The starting design was an 87-residue minibinder directed against a putative pentatricopeptide protein from Rosa.

Target sequence: MKGFSSIMGSEEDVFIGNSLIHFYAECGDLDYARKLFDEMLERNTVSWTSLICGYDSRNMRKEAVSLFFEMVATGIKPNSVTMVCVISACAKLKDVALSERACVYMITTLVPKIQNKIKFV

Starting binder sequence: MDIDDLDLSDELARAFRRAADLLAEEFAEAIADLGDDEADEVIQLLASVFARVFRRRFGVSPESVPAIRRYVLDRLRREVRRLRRRR

All structures and binding effects described here were computed, and none was measured.

The binder rested on the target through two helices and their connecting loop. F27 and A30 in helix 1, with L34 in the loop, covered a hydrophobic patch around target V84 and I87. Helix 2 laid nonpolar side chains along target I87, A91, C103 and I107, while its E38 and R52 formed salt bridges with target K92 and E100. Farther along, binder F58 met target I118.

## Step 1: V53E and F58H

Together, V53E and F58H improved predicted engagement, and this variant became the current lead. In helix 2, V53 had only grazed target F120, whereas the longer glutamate lay against target T108. H58 kept the contact with target I118 and added V121. Either replacement could account for the gain.

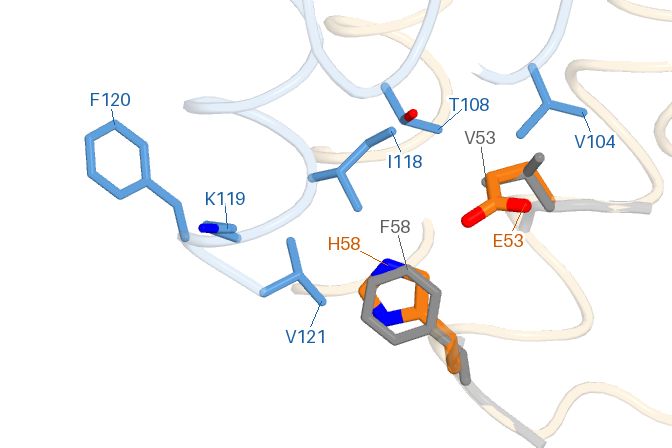
V53E and F58H, with old side chains in gray, new ones in orange, and target residues including T108, I118, F120 and V121 in blue. The close-ups each come from a single predicted structure, whose polar contacts are dashed; the text follows the consensus of the predictions, so the two can differ.

## Step 2: F27W

With F27W, the modelled complex weakened greatly, and the replacement was discarded. F27 had nestled against target M83 and I87. The variant could not be placed reliably, so it is only an inference that the larger indole ring fitted this site poorly.

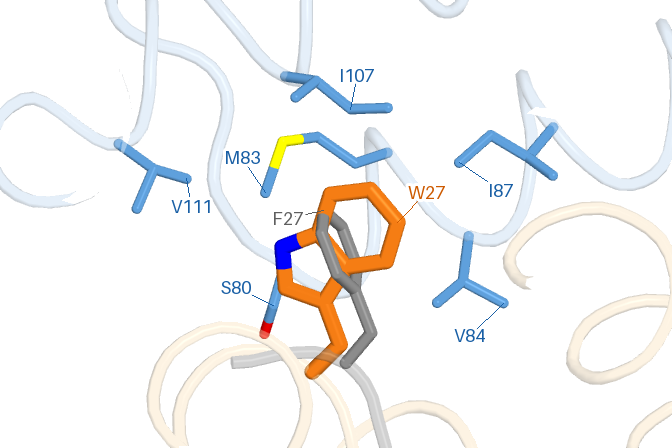
F27W among target M83, V84, I87 and I107.

## Step 3: A30L and H58N

Placed in the current lead, A30L and H58N appeared unfavorable to predicted binding and were not retained. Binder A30 had touched target V84, and H58 had touched target I118 and V121. No dependable arrangement emerged for the variant, so contacts could not explain the decline.

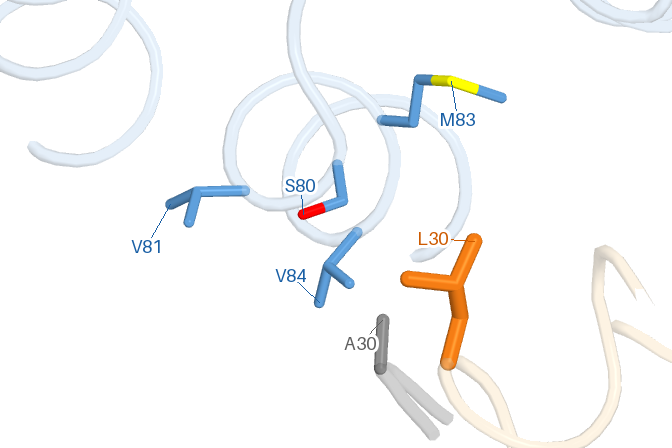
A30L near target S80, V81, M83 and V84.

## Step 4: H58N

Carrying H58N alone, the binder was predicted to attach more firmly, and it became the current lead. Asparagine gave up histidine's close contacts and merely brushed target I118 and K119, while binder R57 gained contact with target T108. These changes do not readily explain the gain. The result did implicate A30L, in that background, in the preceding decline.

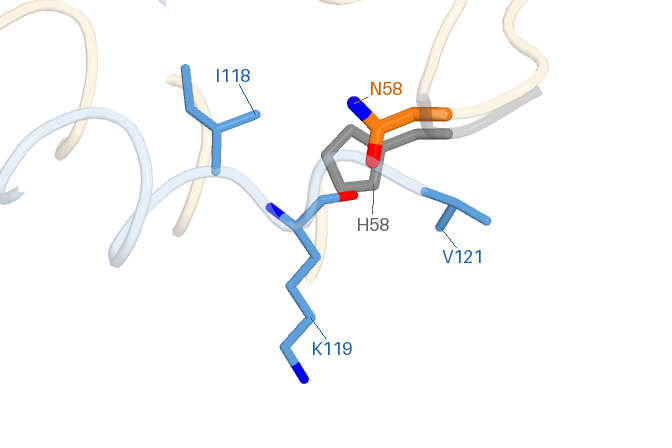
H58N beside target I118, K119 and V121.

## Step 5: L22E, L34F and E41N

Judged against the current lead, the variant with L22E, L34F and E41N had a firmer predicted hold, and all three were kept. The binder shifted on the target. In the loop, L34 had touched target V84, whereas the broader F34 ring covered target I87, S88 and A91. N41 formed a hydrogen bond to the target A91 backbone, which E41 had scarcely reached. Position 22 in helix 1 left target K113 and K117 for a faint contact with L110. The ring and the hydrogen bond are both plausible contributors, but neither was isolated.

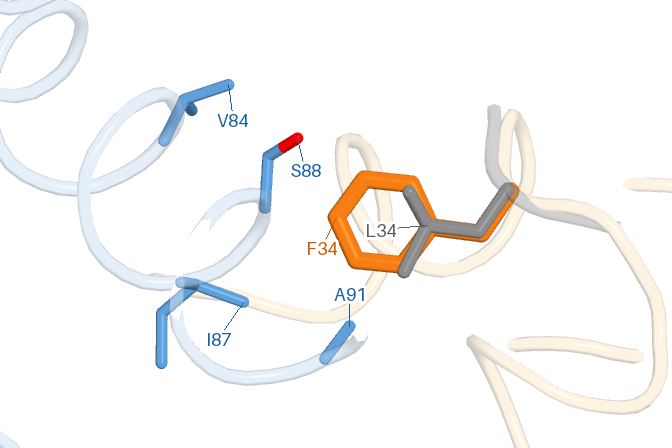
L34F near target V84, I87, S88 and A91, with the old binder superimposed on the new pose.

## Step 6: L23F and N58H

The effect of L23F and N58H was a large reduction in predicted engagement, and both were dropped. In helix 1, F23 pressed against target I107 and I114, where leucine had only skirted I107 and L110. H58 exchanged a faint contact with target Q115 for contacts with I118 and V121, including a backbone hydrogen bond. However, the binder moved, separating its E26, F27 and L46 from target S80, M83 and I87, respectively. Those losses may have outweighed the local gains.

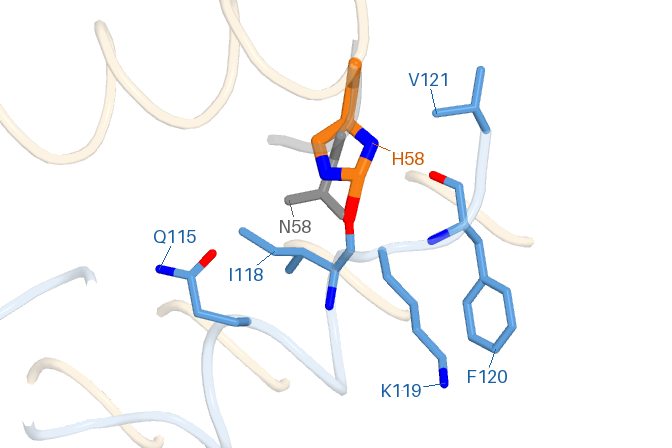
N58H with target Q115, I118 and V121.

## Step 7: R14E and A30Q

Owing to R14E and A30Q, the complex was predicted to weaken, so the current lead stood. Position 14 in helix 1 had no persistent target contact in either form, and Q30 touched target V84 as alanine had. A polar amide may suit that valine poorly, although the charge reversal could also have mattered.

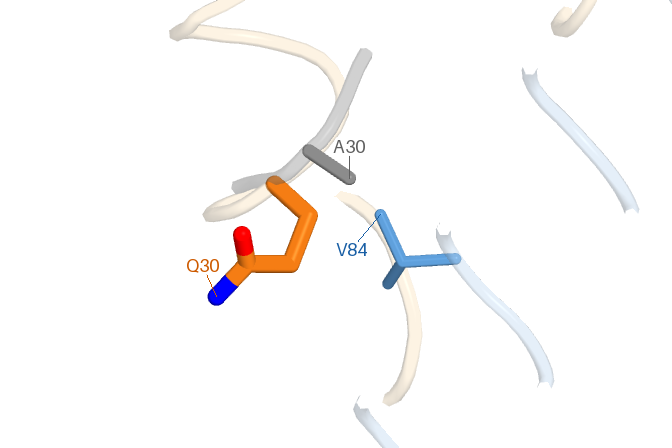
A30Q next to target V84.

## Step 8: F50I

In the current lead, F50I seemed strongly unfavorable to computed binding and was rejected. From helix 2, F50 had spanned target I107 and V111, but isoleucine reached only I107. The binder shifted, losing the E26 hydrogen bond to target S80 and the L46 contact with target I107. Hydrophobicity alone appeared insufficient here, perhaps because the ring's reach helped seat the helix.

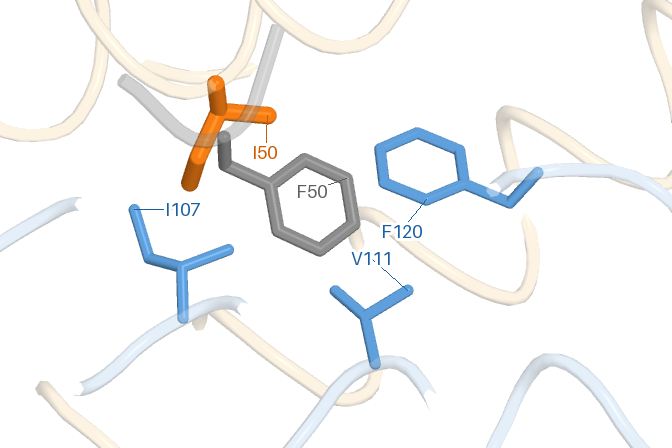
F50I with target I107, V111 and F120.

## Step 9: E26Q and E38D

With E26Q and E38D, the binder was expected to attach more firmly, and the pair was carried forward. Q26 in helix 1 retained target L110 but relinquished M83 and the hydrogen bond to S80. In the current lead, E38 had touched only target A91; the shorter aspartate also met target K92 and formed a salt bridge with it. Binder A19 and E22 gained contacts along target V111 to K113. The charge pairing may have helped, though its share is unknown.

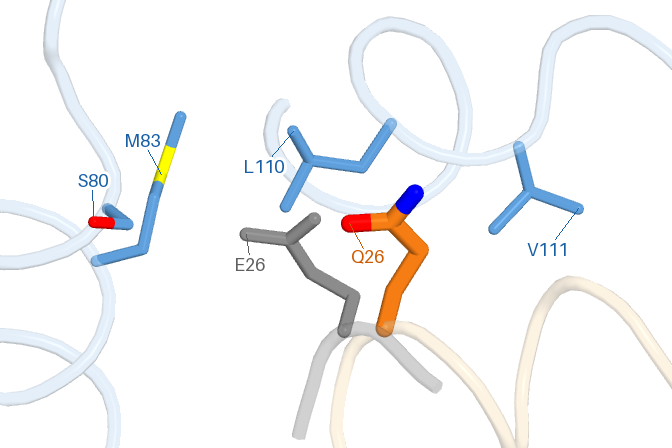
E26Q among target S80, M83, L110 and V111.

## Step 10: A20V and V42A

The variant with A20V and V42A had a predicted hold about equal to that of the current lead and was not adopted. Position 20 in helix 1 made no lasting target contact before or after. In helix 2, A42 retained target I87 but lost A91, and the D38 salt bridge disappeared. The contacts do not explain why these losses cost so little.

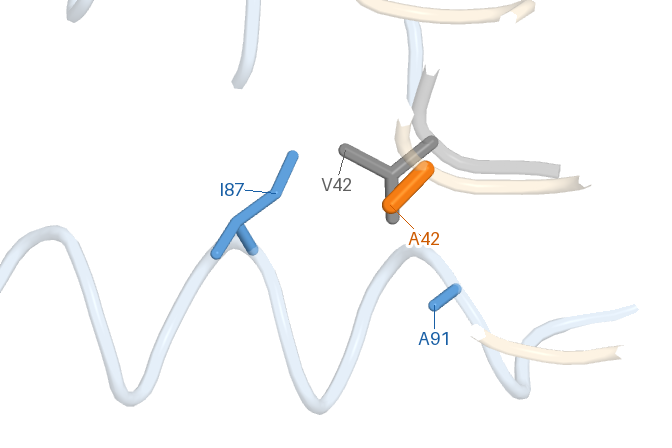
V42A beside target I87 and A91.

## Step 11: R18T and E53D

R18T and E53D sharply reduced modelled engagement and were set aside. T18 in helix 1 lost arginine's marginal contact with target K113. E53 had rested on target V104, whereas D53 only skimmed target I107, T108 and V111. The binder also shifted, and A19 and E22 lost their recently gained contacts. Aspartate may have been poorly shaped to reach target V104, but it was not tested alone.

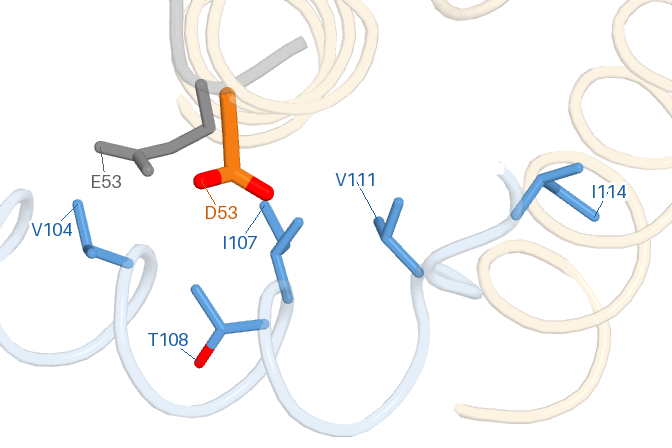
E53D near target V104, I107, T108 and V111.

## Step 12: E22S

Owing to E22S, the modelled complex weakened, and glutamate stayed. E22 had by now settled against target V111, P112 and K113, forming both a salt bridge and a backbone hydrogen bond with the lysine. Serine kept only a glancing contact with V111, and the binder moved. Glutamate's length and negative charge probably both served this site.

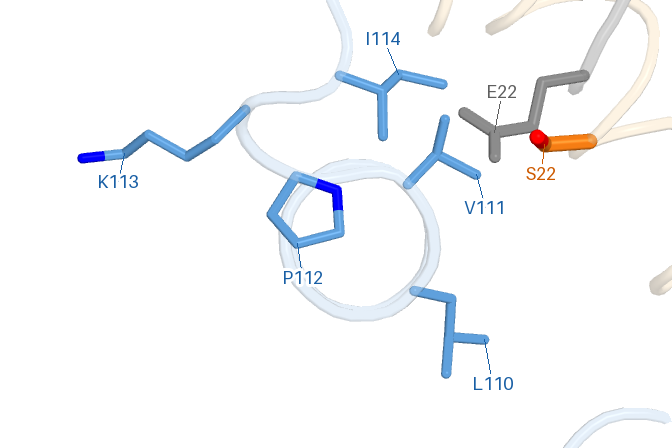
E22S alongside target V111, P112 and K113.

## Step 13: A19S, Q26N and L46F

Introduced together, A19S, Q26N and L46F appeared to disfavor predicted binding, and none was kept. S19 in helix 1 lost alanine's contact with target K113, and the shorter N26 hardly reached target L110. In helix 2, F46 added target I87 to leucine's contacts with C103 and I107, but binder E22 lost contacts with target P112 and K113. A loosening of helix 1 may therefore have dominated.

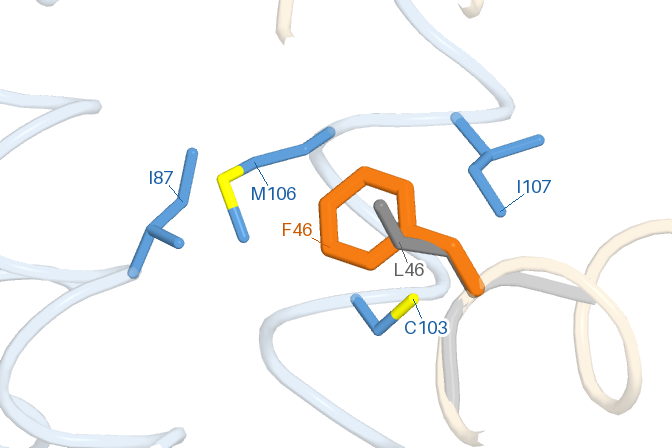
L46F among target I87, C103, M106 and I107.

## Step 14: D38Y

Carrying D38Y, the binder was predicted to attach less firmly, so aspartate remained. Tyrosine still lay against target K92, but lost the contact with target A91 and, being neutral, could not form the salt bridge. A compact acid seemed better suited to this end of helix 2.

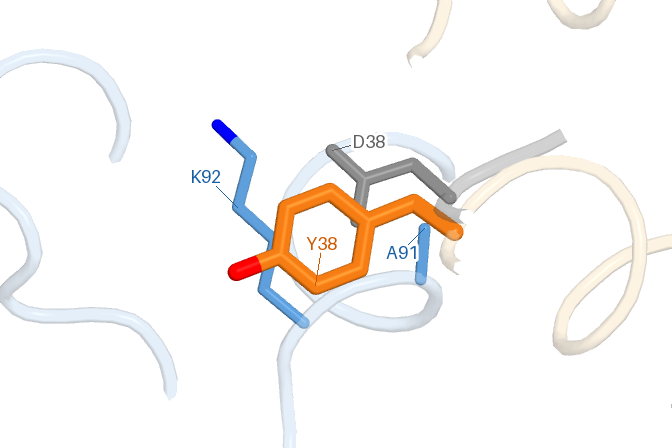
D38Y beside target A91 and K92.

## Step 15: R18D and A30L

Compared with the current lead, the variant with R18D and A30L had a firmer computed hold and took its place. L30 extended alanine's contact with target V84 to include I87, and binder F34 also gained V84. Position 18 remained at the fringe of target K113, where an acid might relieve charge repulsion. The contrast with step 3 could reflect the altered neighbors of L30, including F34, or a benefit from R18D.

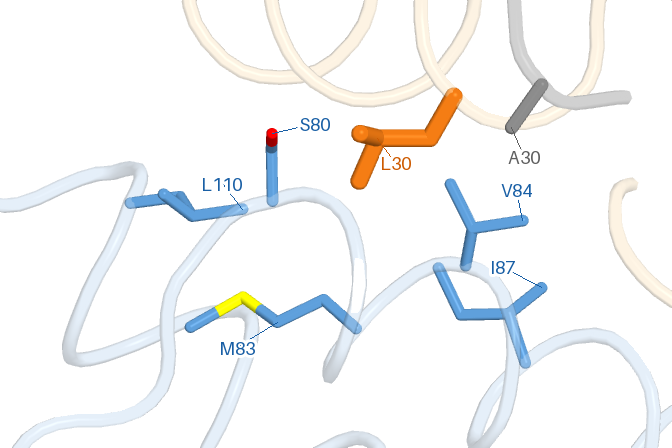
A30L with target M83, V84, I87 and L110.

## Step 16: L23F and V42A

L23F and V42A left predicted engagement comparable to that of the current lead, which was retained. F23 touched target I107 and V111, as leucine had. A42 drew away from target I87 and A91, and the D38 salt bridge was again lost, while binder L45 gained target C90. Alongside step 10, this suggested that position 42 tolerated a smaller side chain.

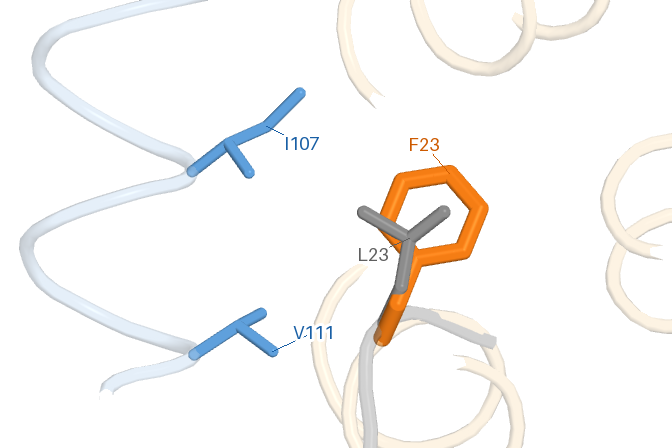
L23F next to target I107 and V111.

## Step 17: F27W and F54Y

With F27W and F54Y, the complex was predicted to weaken greatly, and neither was adopted. W27 kept target I87 and M106 and gained M83, but lost I107 and L110. In helix 2, Y54 lost phenylalanine's contact with target I114, while binder E22 lost its hydrogen bond to target K113. The outcome agreed with step 2 on tryptophan, leaving the separate cost of tyrosine uncertain.

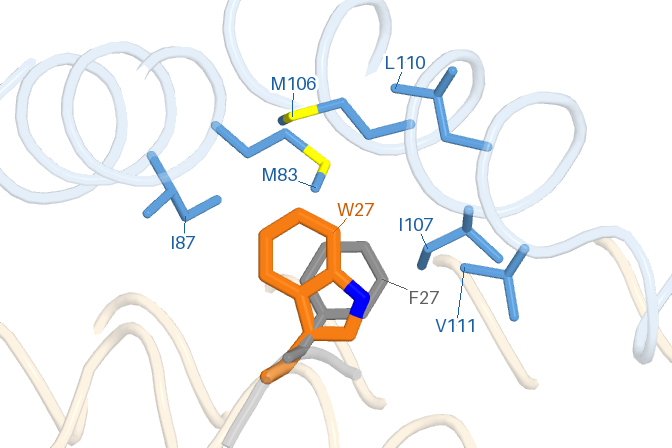
F27W among target M83, I87, M106, I107 and L110.

## The resulting design

The best design was that of step 15, with far stronger predicted binding than the start and a confidently modelled interface. It carried R18D, L22E, E26Q, A30L, L34F, E38D, E41N, V53E and F58N.

Final binder sequence: MDIDDLDLSDELARAFRDAADELAEQFAELIADFGDDDADNVIQLLASVFAREFRRRNGVSPESVPAIRRYVLDRLRREVRRLRRRR

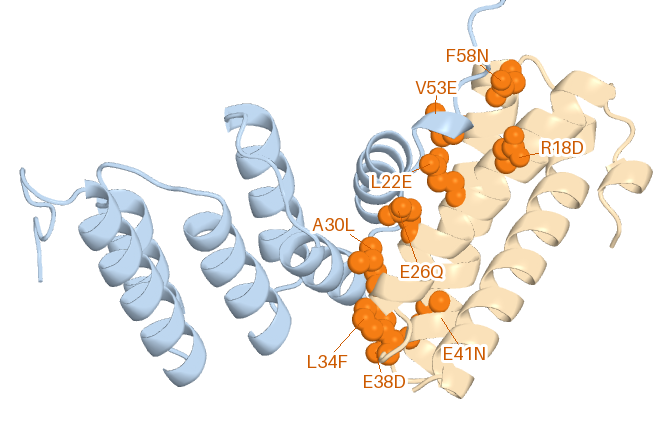
The whole final complex, with the target in pale blue, the binder in pale orange, and side chains that differ from the start as orange spheres.

The predictions favored a hydrophobic binder face covering the target helices from V84 and I87 to C103, I107 and I114. Phenylalanines at binder positions 27 and 50 had the clearest support. L23, L30, F34, L45, L46, V49 and F54 extended that face, although their individual contributions were not isolated and leucine at 30 did not suit every background.

Around this core, the predictions favored a long acid at binder position 22 for target K113 and a short one at 38 for target K92, although the latter salt bridge was sometimes lost at little cost. Binder R52 paired with target E100, and asparagines at 41 and 58 formed hydrogen bonds to the target backbone.

The replacements most clearly disfavored were tryptophan at 27, isoleucine at 50, serine at 22 and tyrosine at 38. Glutamine at 30 and shorter side chains at 26 and 53 were suspect only as parts of combinations. Added local contact was not predicted to pay off when it came with a broad loss of contacts along helix 1.